Substitutions in a nanobody against a Myxococcaceae CDI immunity protein

The target was a CDI immunity protein domain-containing protein from Myxococcaceae.

Target sequence: MPRLSLVSDRDRLFPVQAFFNAINASEFVDTYRNLLNGIGYGFEGILSCEFPGSLDPWEERFDGVRFSIYEEEVIVDYSVFVRFALTWAQAHVKAWPEDKAELEAILKDLPGYLGL

Starting nanobody, numbered sequentially like the target: DVQLVESGGGLVQPGGSLRLSCAASGRTFIILSMGWFRQAPGKAREFVVAISHDGSTKDAVSLEGRFTISRDNAKNTVYLQINSLRPEDTAVYYCASSLSLDDDDLSIPENYDYWGQGTLVTVSS

A model of the two together, with the target as the first chain:
Amino acid sequence: MPRLSLVSDRDRLFPVQAFFNAINASEFVDTYRNLLNGIGYGFEGILSCEFPGSLDPWEERFDGVRFSIYEEEVIVDYSVFVRFALTWAQAHVKAWPEDKAELEAILKDLPGYLGL
Amino acid sequence: DVQLVESGGGLVQPGGSLRLSCAASGRTFIILSMGWFRQAPGKAREFVVAISHDGSTKDAVSLEGRFTISRDNAKNTVYLQINSLRPEDTAVYYCASSLSLDDDDLSIPENYDYWGQGTLVTVSS
């Protein structure tokens, strides 16, 4: 896909693109189930996706979904998170059609779990 | 489950215009593809126009571009603008929604998961 049709390295949404692009194909469905239940995912010190409900009590609160890669981070609203989640799910299903039904079920339940 | 409620139907004169609305329940609207279908008395249900979650559209070639779909994600609403109304446009107009992660054909009614109750458009002669 053309880089300009999604996110560029200089785009403020680069941490979002980097996070979704890093999800392992074999772990994709399980990762999506956790994310859409508000459970964060990532590698400490490298990249992450975090939700307000998973913060420790001493952490600064935020509204939305926080994506980070190294020192760079962005907080996006629910609509941006869901649109990126849909985009990568569509790409995944093209390569792994057997995951279609389960991913569709996860996405249909999506709004009820995020608490945003 | 998604609930869809159409509105805006009524009696109009030939050559006129009408805008139909379809309000969708739930927070999944932004990932849904939406379509408009119609059914005239004694005829099969007919595809009119559809809009994907990304805003791309598909319309029935036979309707010659007189039908325009648009969506307002903030209001969870899709619209059907009907221009240059003709008596043969008289039908019940149905809104439908679909979630599909592959390239399903939006002109096929069986690819839609939820349907509204319909709104009647009558074009008088």

All structures and outcomes here came from computed predictions, not from measurement.

The first mutant changed L to I at binder position 101, in CDR3. Its predicted affinity was seemingly far lower than that of the parent, the best design so far. L101 had rested against target A89, Q90, V93, L103, E104 and L107, with a backbone hydrogen bond to E104. The mutant could not be placed reliably, suggesting that this snug site did not tolerate branching nearer the backbone.

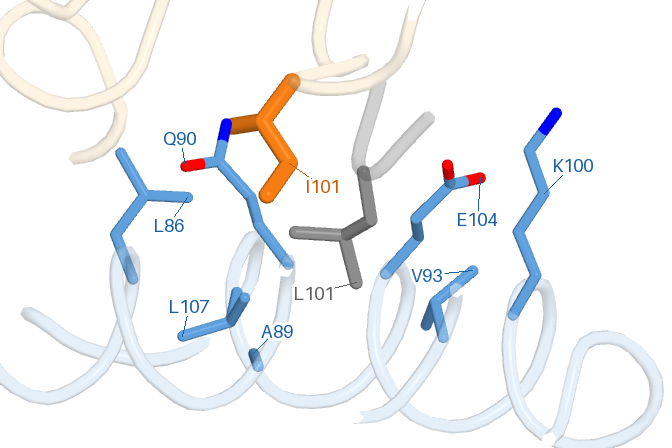
L to I at binder position 101, overlaid on the parent's pose near target A89, Q90, V93, E104 and L107, with the old side chain gray, the new one orange and target residues blue. Here and below, any dashes link polar atoms that lie close in one sampled model; some don't hold up in repeat predictions, and the text doesn't count them.

Next, D to Y at position 104 of CDR3 was examined. Predicted binding was greatly diminished. Binder D104 had only grazed target K100, and the mutant had no dependable pose. Losing a negative charge near that lysine may have mattered, but so light a contact hardly explained the size of the drop.

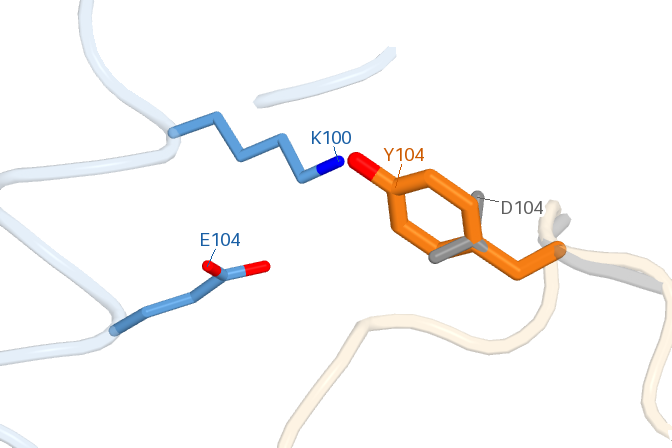
D to Y at binder position 104, overlaid on the parent's pose near target K100 and E104.

Computed affinity following T to S at position 28 (CDR1) and D to N at position 102 (CDR3) turned out lower. T28 had lain against target K108 and P111, while D102 had formed a salt bridge with target K100. The mutant, whose placement was uncertain, lacked both a methyl group and a charge; their effects could not be separated.

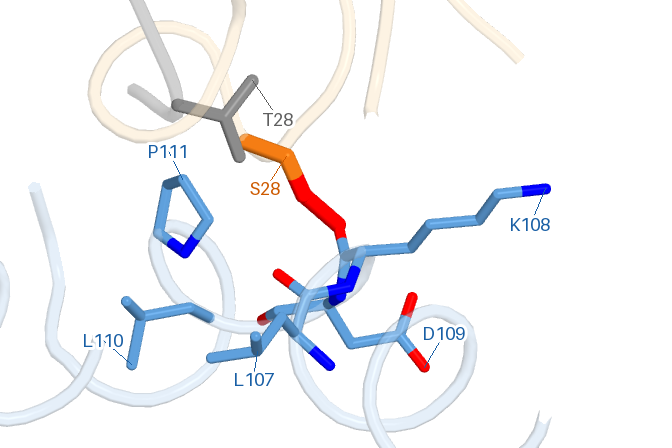
T to S at binder position 28, near target L107, K108 and P111.

When T to I at position 28 was assessed alone, the mutant was predicted to bind less strongly than the parent. No trustworthy pose replaced threonine's contacts with target K108 and P111. A larger, wholly nonpolar side chain may have been a poor match beside the charged lysine.

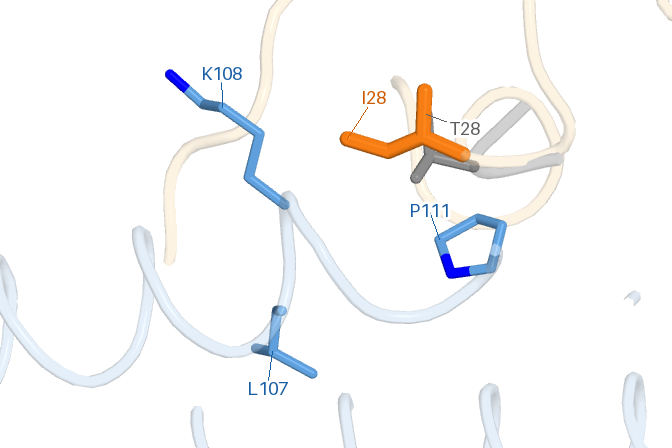
T to I at binder position 28, near target L107, K108 and P111.

With D to L at position 113 of CDR3, the modelled interaction lost much of its strength. D113 had paired with target K108 in a salt bridge, which leucine cannot form. That loss plausibly contributed, although the new pose was too uncertain to interpret.

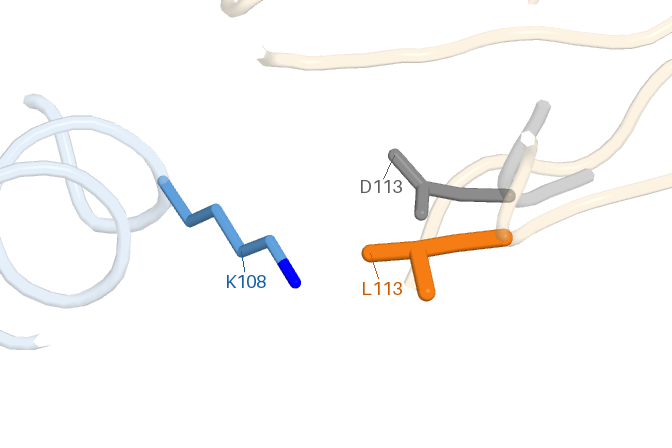
D to L at binder position 113, near target K108.

S to L at position 98 of CDR3 was predicted to be affinity-enhancing. Neither side chain kept steady contact with the target. However, the salt bridge to target K100 passed from binder D102 to D105, which also came near the like-charged target E104. Leucine may have acted indirectly by reshaping the loop. This mutant became the parent.

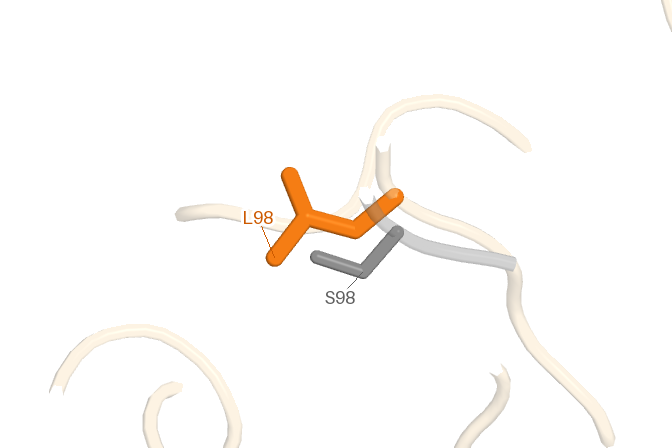
S to L at binder position 98, with no target residue close enough to show.

With I to W at position 31 of CDR1, predicted affinity appeared far lower than the parent's. Isoleucine had touched target V82 and L86; tryptophan also reached L110 and L116, but the pose shifted. Binder D102 and D104 replaced D105 in pairing with target K100. In this parent, the large ring apparently gained its contacts at the expense of the overall fit.

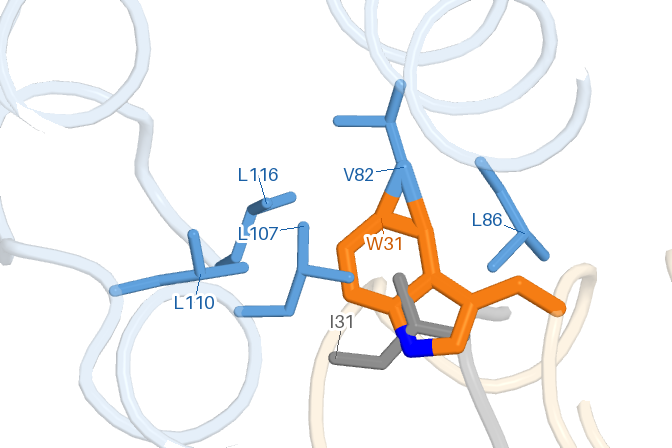
I to W at binder position 31, near target V82, L86, L110 and L116.

I to N at position 30 (CDR1) was then examined together with D to T at position 113. The pair diminished predicted binding. I30 had leaned on target S79, which asparagine only brushed, and the already faint contact between position 113 and target K108 disappeared. Either loss could have been responsible.

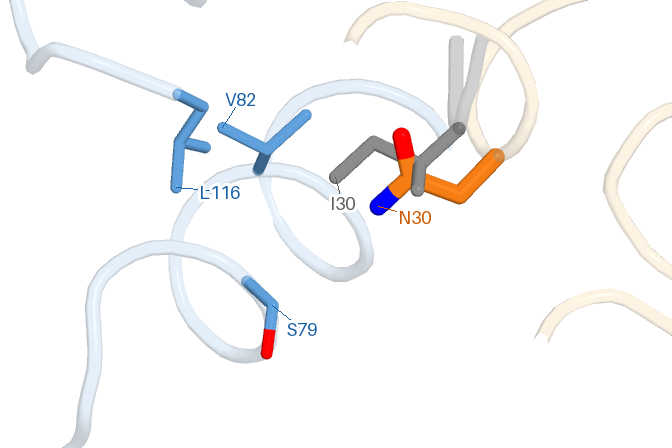
I to N at binder position 30, near target S79, V82 and L116.

Computed affinity after L to A at position 99 of CDR3 came out much lower. L99 had covered target E104, L107 and K108, and the mutant found no convincing pose. Alanine was probably too small to bury the target leucine and the carbon stems of its charged neighbors.

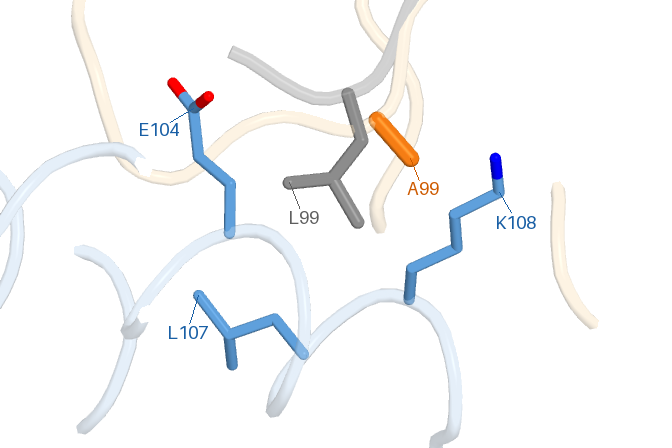
L to A at binder position 99, overlaid on the parent's pose near target E104, L107 and K108.

The mutant combining L to Y at position 99 with D to E at position 102 was predicted to bind far less strongly than the parent. L99 had contacted target E104, L107 and K108, and D102 had contacted target K100; the new arrangement remained unresolved. Burying tyrosine's hydroxyl or lengthening the acid might have been costly, but neither was tested alone.

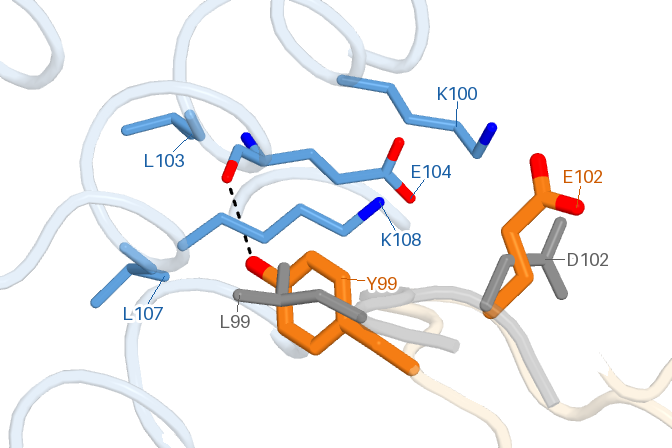
L to Y at binder position 99 and D to E at 102, near target K100, E104, L107 and K108.

With L to F at position 99, the modelled interaction gained strength. Phenylalanine kept the contacts with target E104, L107 and K108 and added L86, while the salt bridge to target K100 returned from binder D105 to D102. A larger side chain without a polar tip seemed to fill this patch better. The substitution was carried forward.

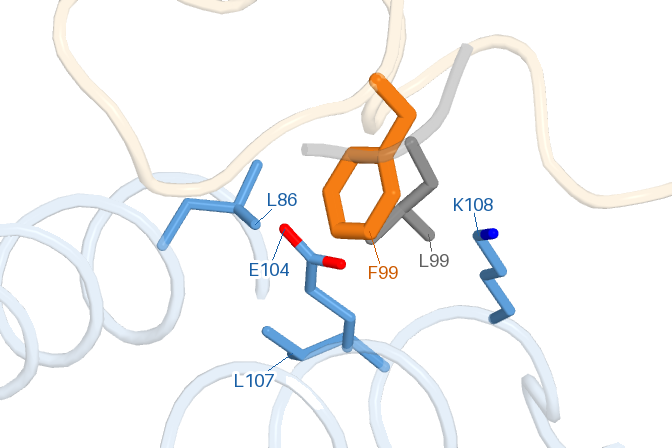
L to F at binder position 99, near target L86, E104, L107 and K108.

I to W at position 31 together with L to E at position 106 (CDR3) was predicted to be affinity-reducing. Position 31 exchanged target L86 and K108 for V82, L86, L107 and L110, and binder D113 regained its salt bridge with K108. Position 106 had no steady target contact before or after. These added contacts did not explain the decline, nor could it be assigned to one substitution.

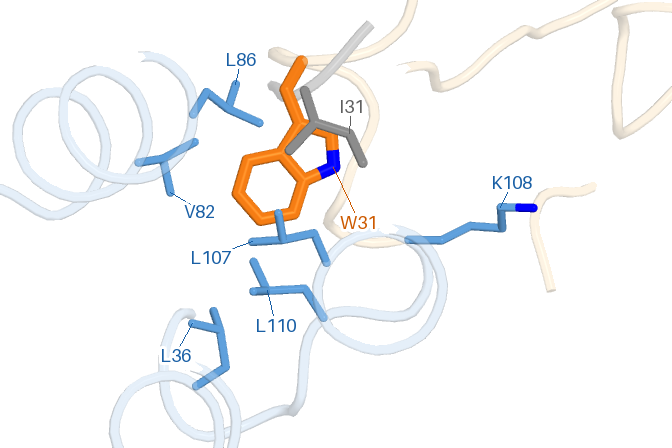
I to W at binder position 31, near target V82, L86, L107, K108 and L110.

With S to A at position 33 (CDR1) and H to W at position 53 (CDR2), predicted affinity appeared higher. Histidine had touched only target L86 in this parent, whereas tryptophan lay along R83, L86, T87 and Q90 and hydrogen-bonded to Q90. Binder I31 gained target P111, and D105 again took over the K100 salt bridge from D102. The broad ring offered a plausible explanation, though an indirect effect of position 33, which made no steady target contact, could not be excluded. Both substitutions were kept.

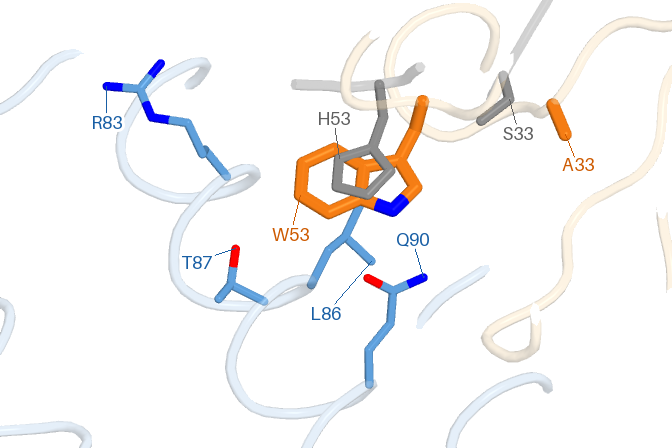
H to W at binder position 53 and S to A at 33, with target R83, L86, T87 and Q90.

L to Y at position 106 was examined next. Predicted binding was essentially unaffected. Neither residue engaged the target steadily, and binder W53 lost its hydrogen bond to target Q90 without evident cost. The parent was retained.

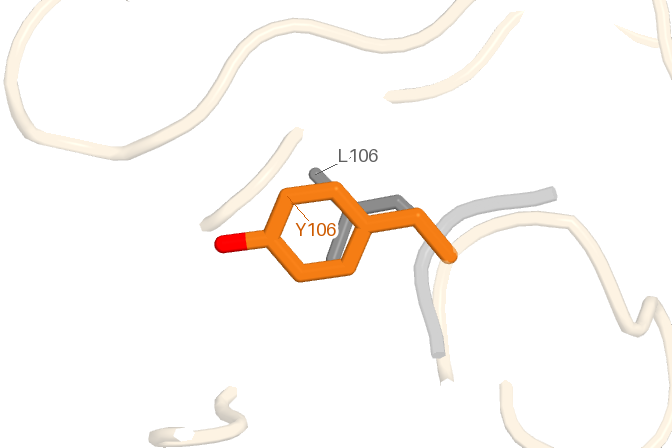
L to Y at binder position 106, with no target residue close enough to show.

Computed affinity following T to L at position 28 turned out lower. Threonine had lightly touched target K108 and P111; leucine settled against P111 alone. As with isoleucine, added nonpolar bulk seemed unhelpful here, although the contacts gave no clear reason.

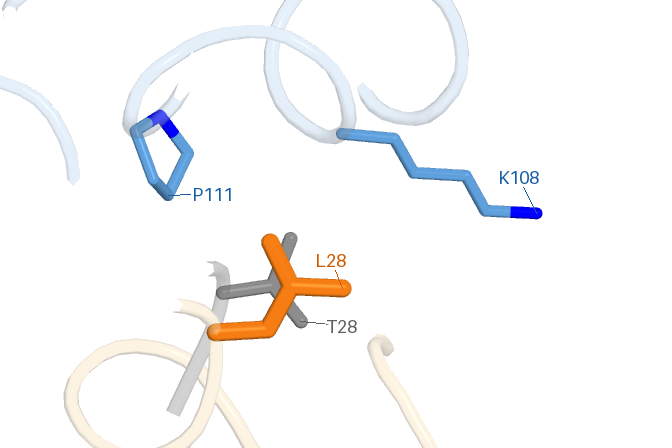
T to L at binder position 28, near target K108 and P111.

Assessed in this parent, the mutant with I to W at position 31 was predicted to bind about as strongly. Tryptophan kept target L86 and P111, gave up K108 and added S79, V82 and R83. Binder D102 gained a salt bridge with target K100, while W53 lost contact with target T87. The ring's effect apparently depended on the surrounding substitutions, and the parent was retained.

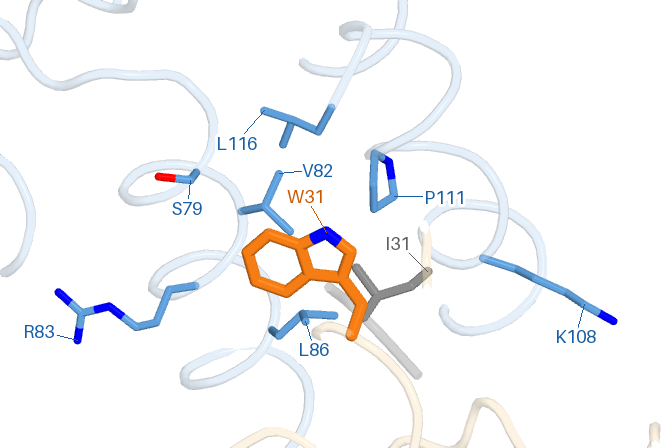
I to W at binder position 31, near target S79, V82, R83, L86 and P111.

The best design therefore carried S to A at position 33, H to W at 53, S to L at 98 and L to F at 99. Its predicted binding was far better than that of the starting nanobody, with moderate confidence in the modelled interface.

Final sequence: DVQLVESGGGLVQPGGSLRLSCAASGRTFIILAMGWFRQAPGKAREFVVAISWDGSTKDAVSLEGRFTISRDNAKNTVYLQINSLRPEDTAVYYCASLFSLDDDDLSIPENYDYWGQGTLVTVSS

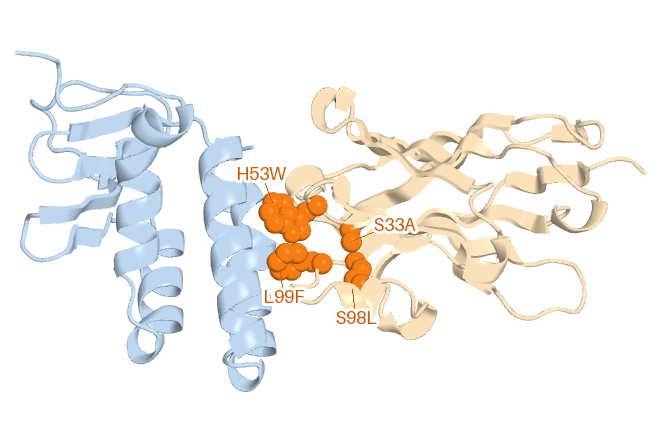
The final complex, with the target pale blue, the binder pale orange and side chains that differ from the start as orange spheres.

Overall, the predictions favored well-fitted hydrophobic side chains against the target's helices. Binder position 101 preferred leucine amid target A89, Q90, V93, L103, E104 and L107, and position 99 preferred phenylalanine over target L86, E104, L107 and K108. Tryptophan at binder position 53, introduced with alanine at 33, covered target R83 through Q90. Binder I30 and I31 added contacts at target V82, L86, K108 and P111, with binder R27 against target G112 and L116. Leucine at binder position 98 helped without steady target contact.

The predictions also favored keeping the CDR3 aspartates near target K100, where D102 and D105 alternated as salt-bridge partner, along with binder T28 and D113. They disfavored isoleucine at binder position 101, alanine at 99, tyrosine at 104, leucine at 113 and larger aliphatic residues at 28. Tryptophan at 31 touched more of the target but never improved predicted binding, so extra contact alone was a poor guide.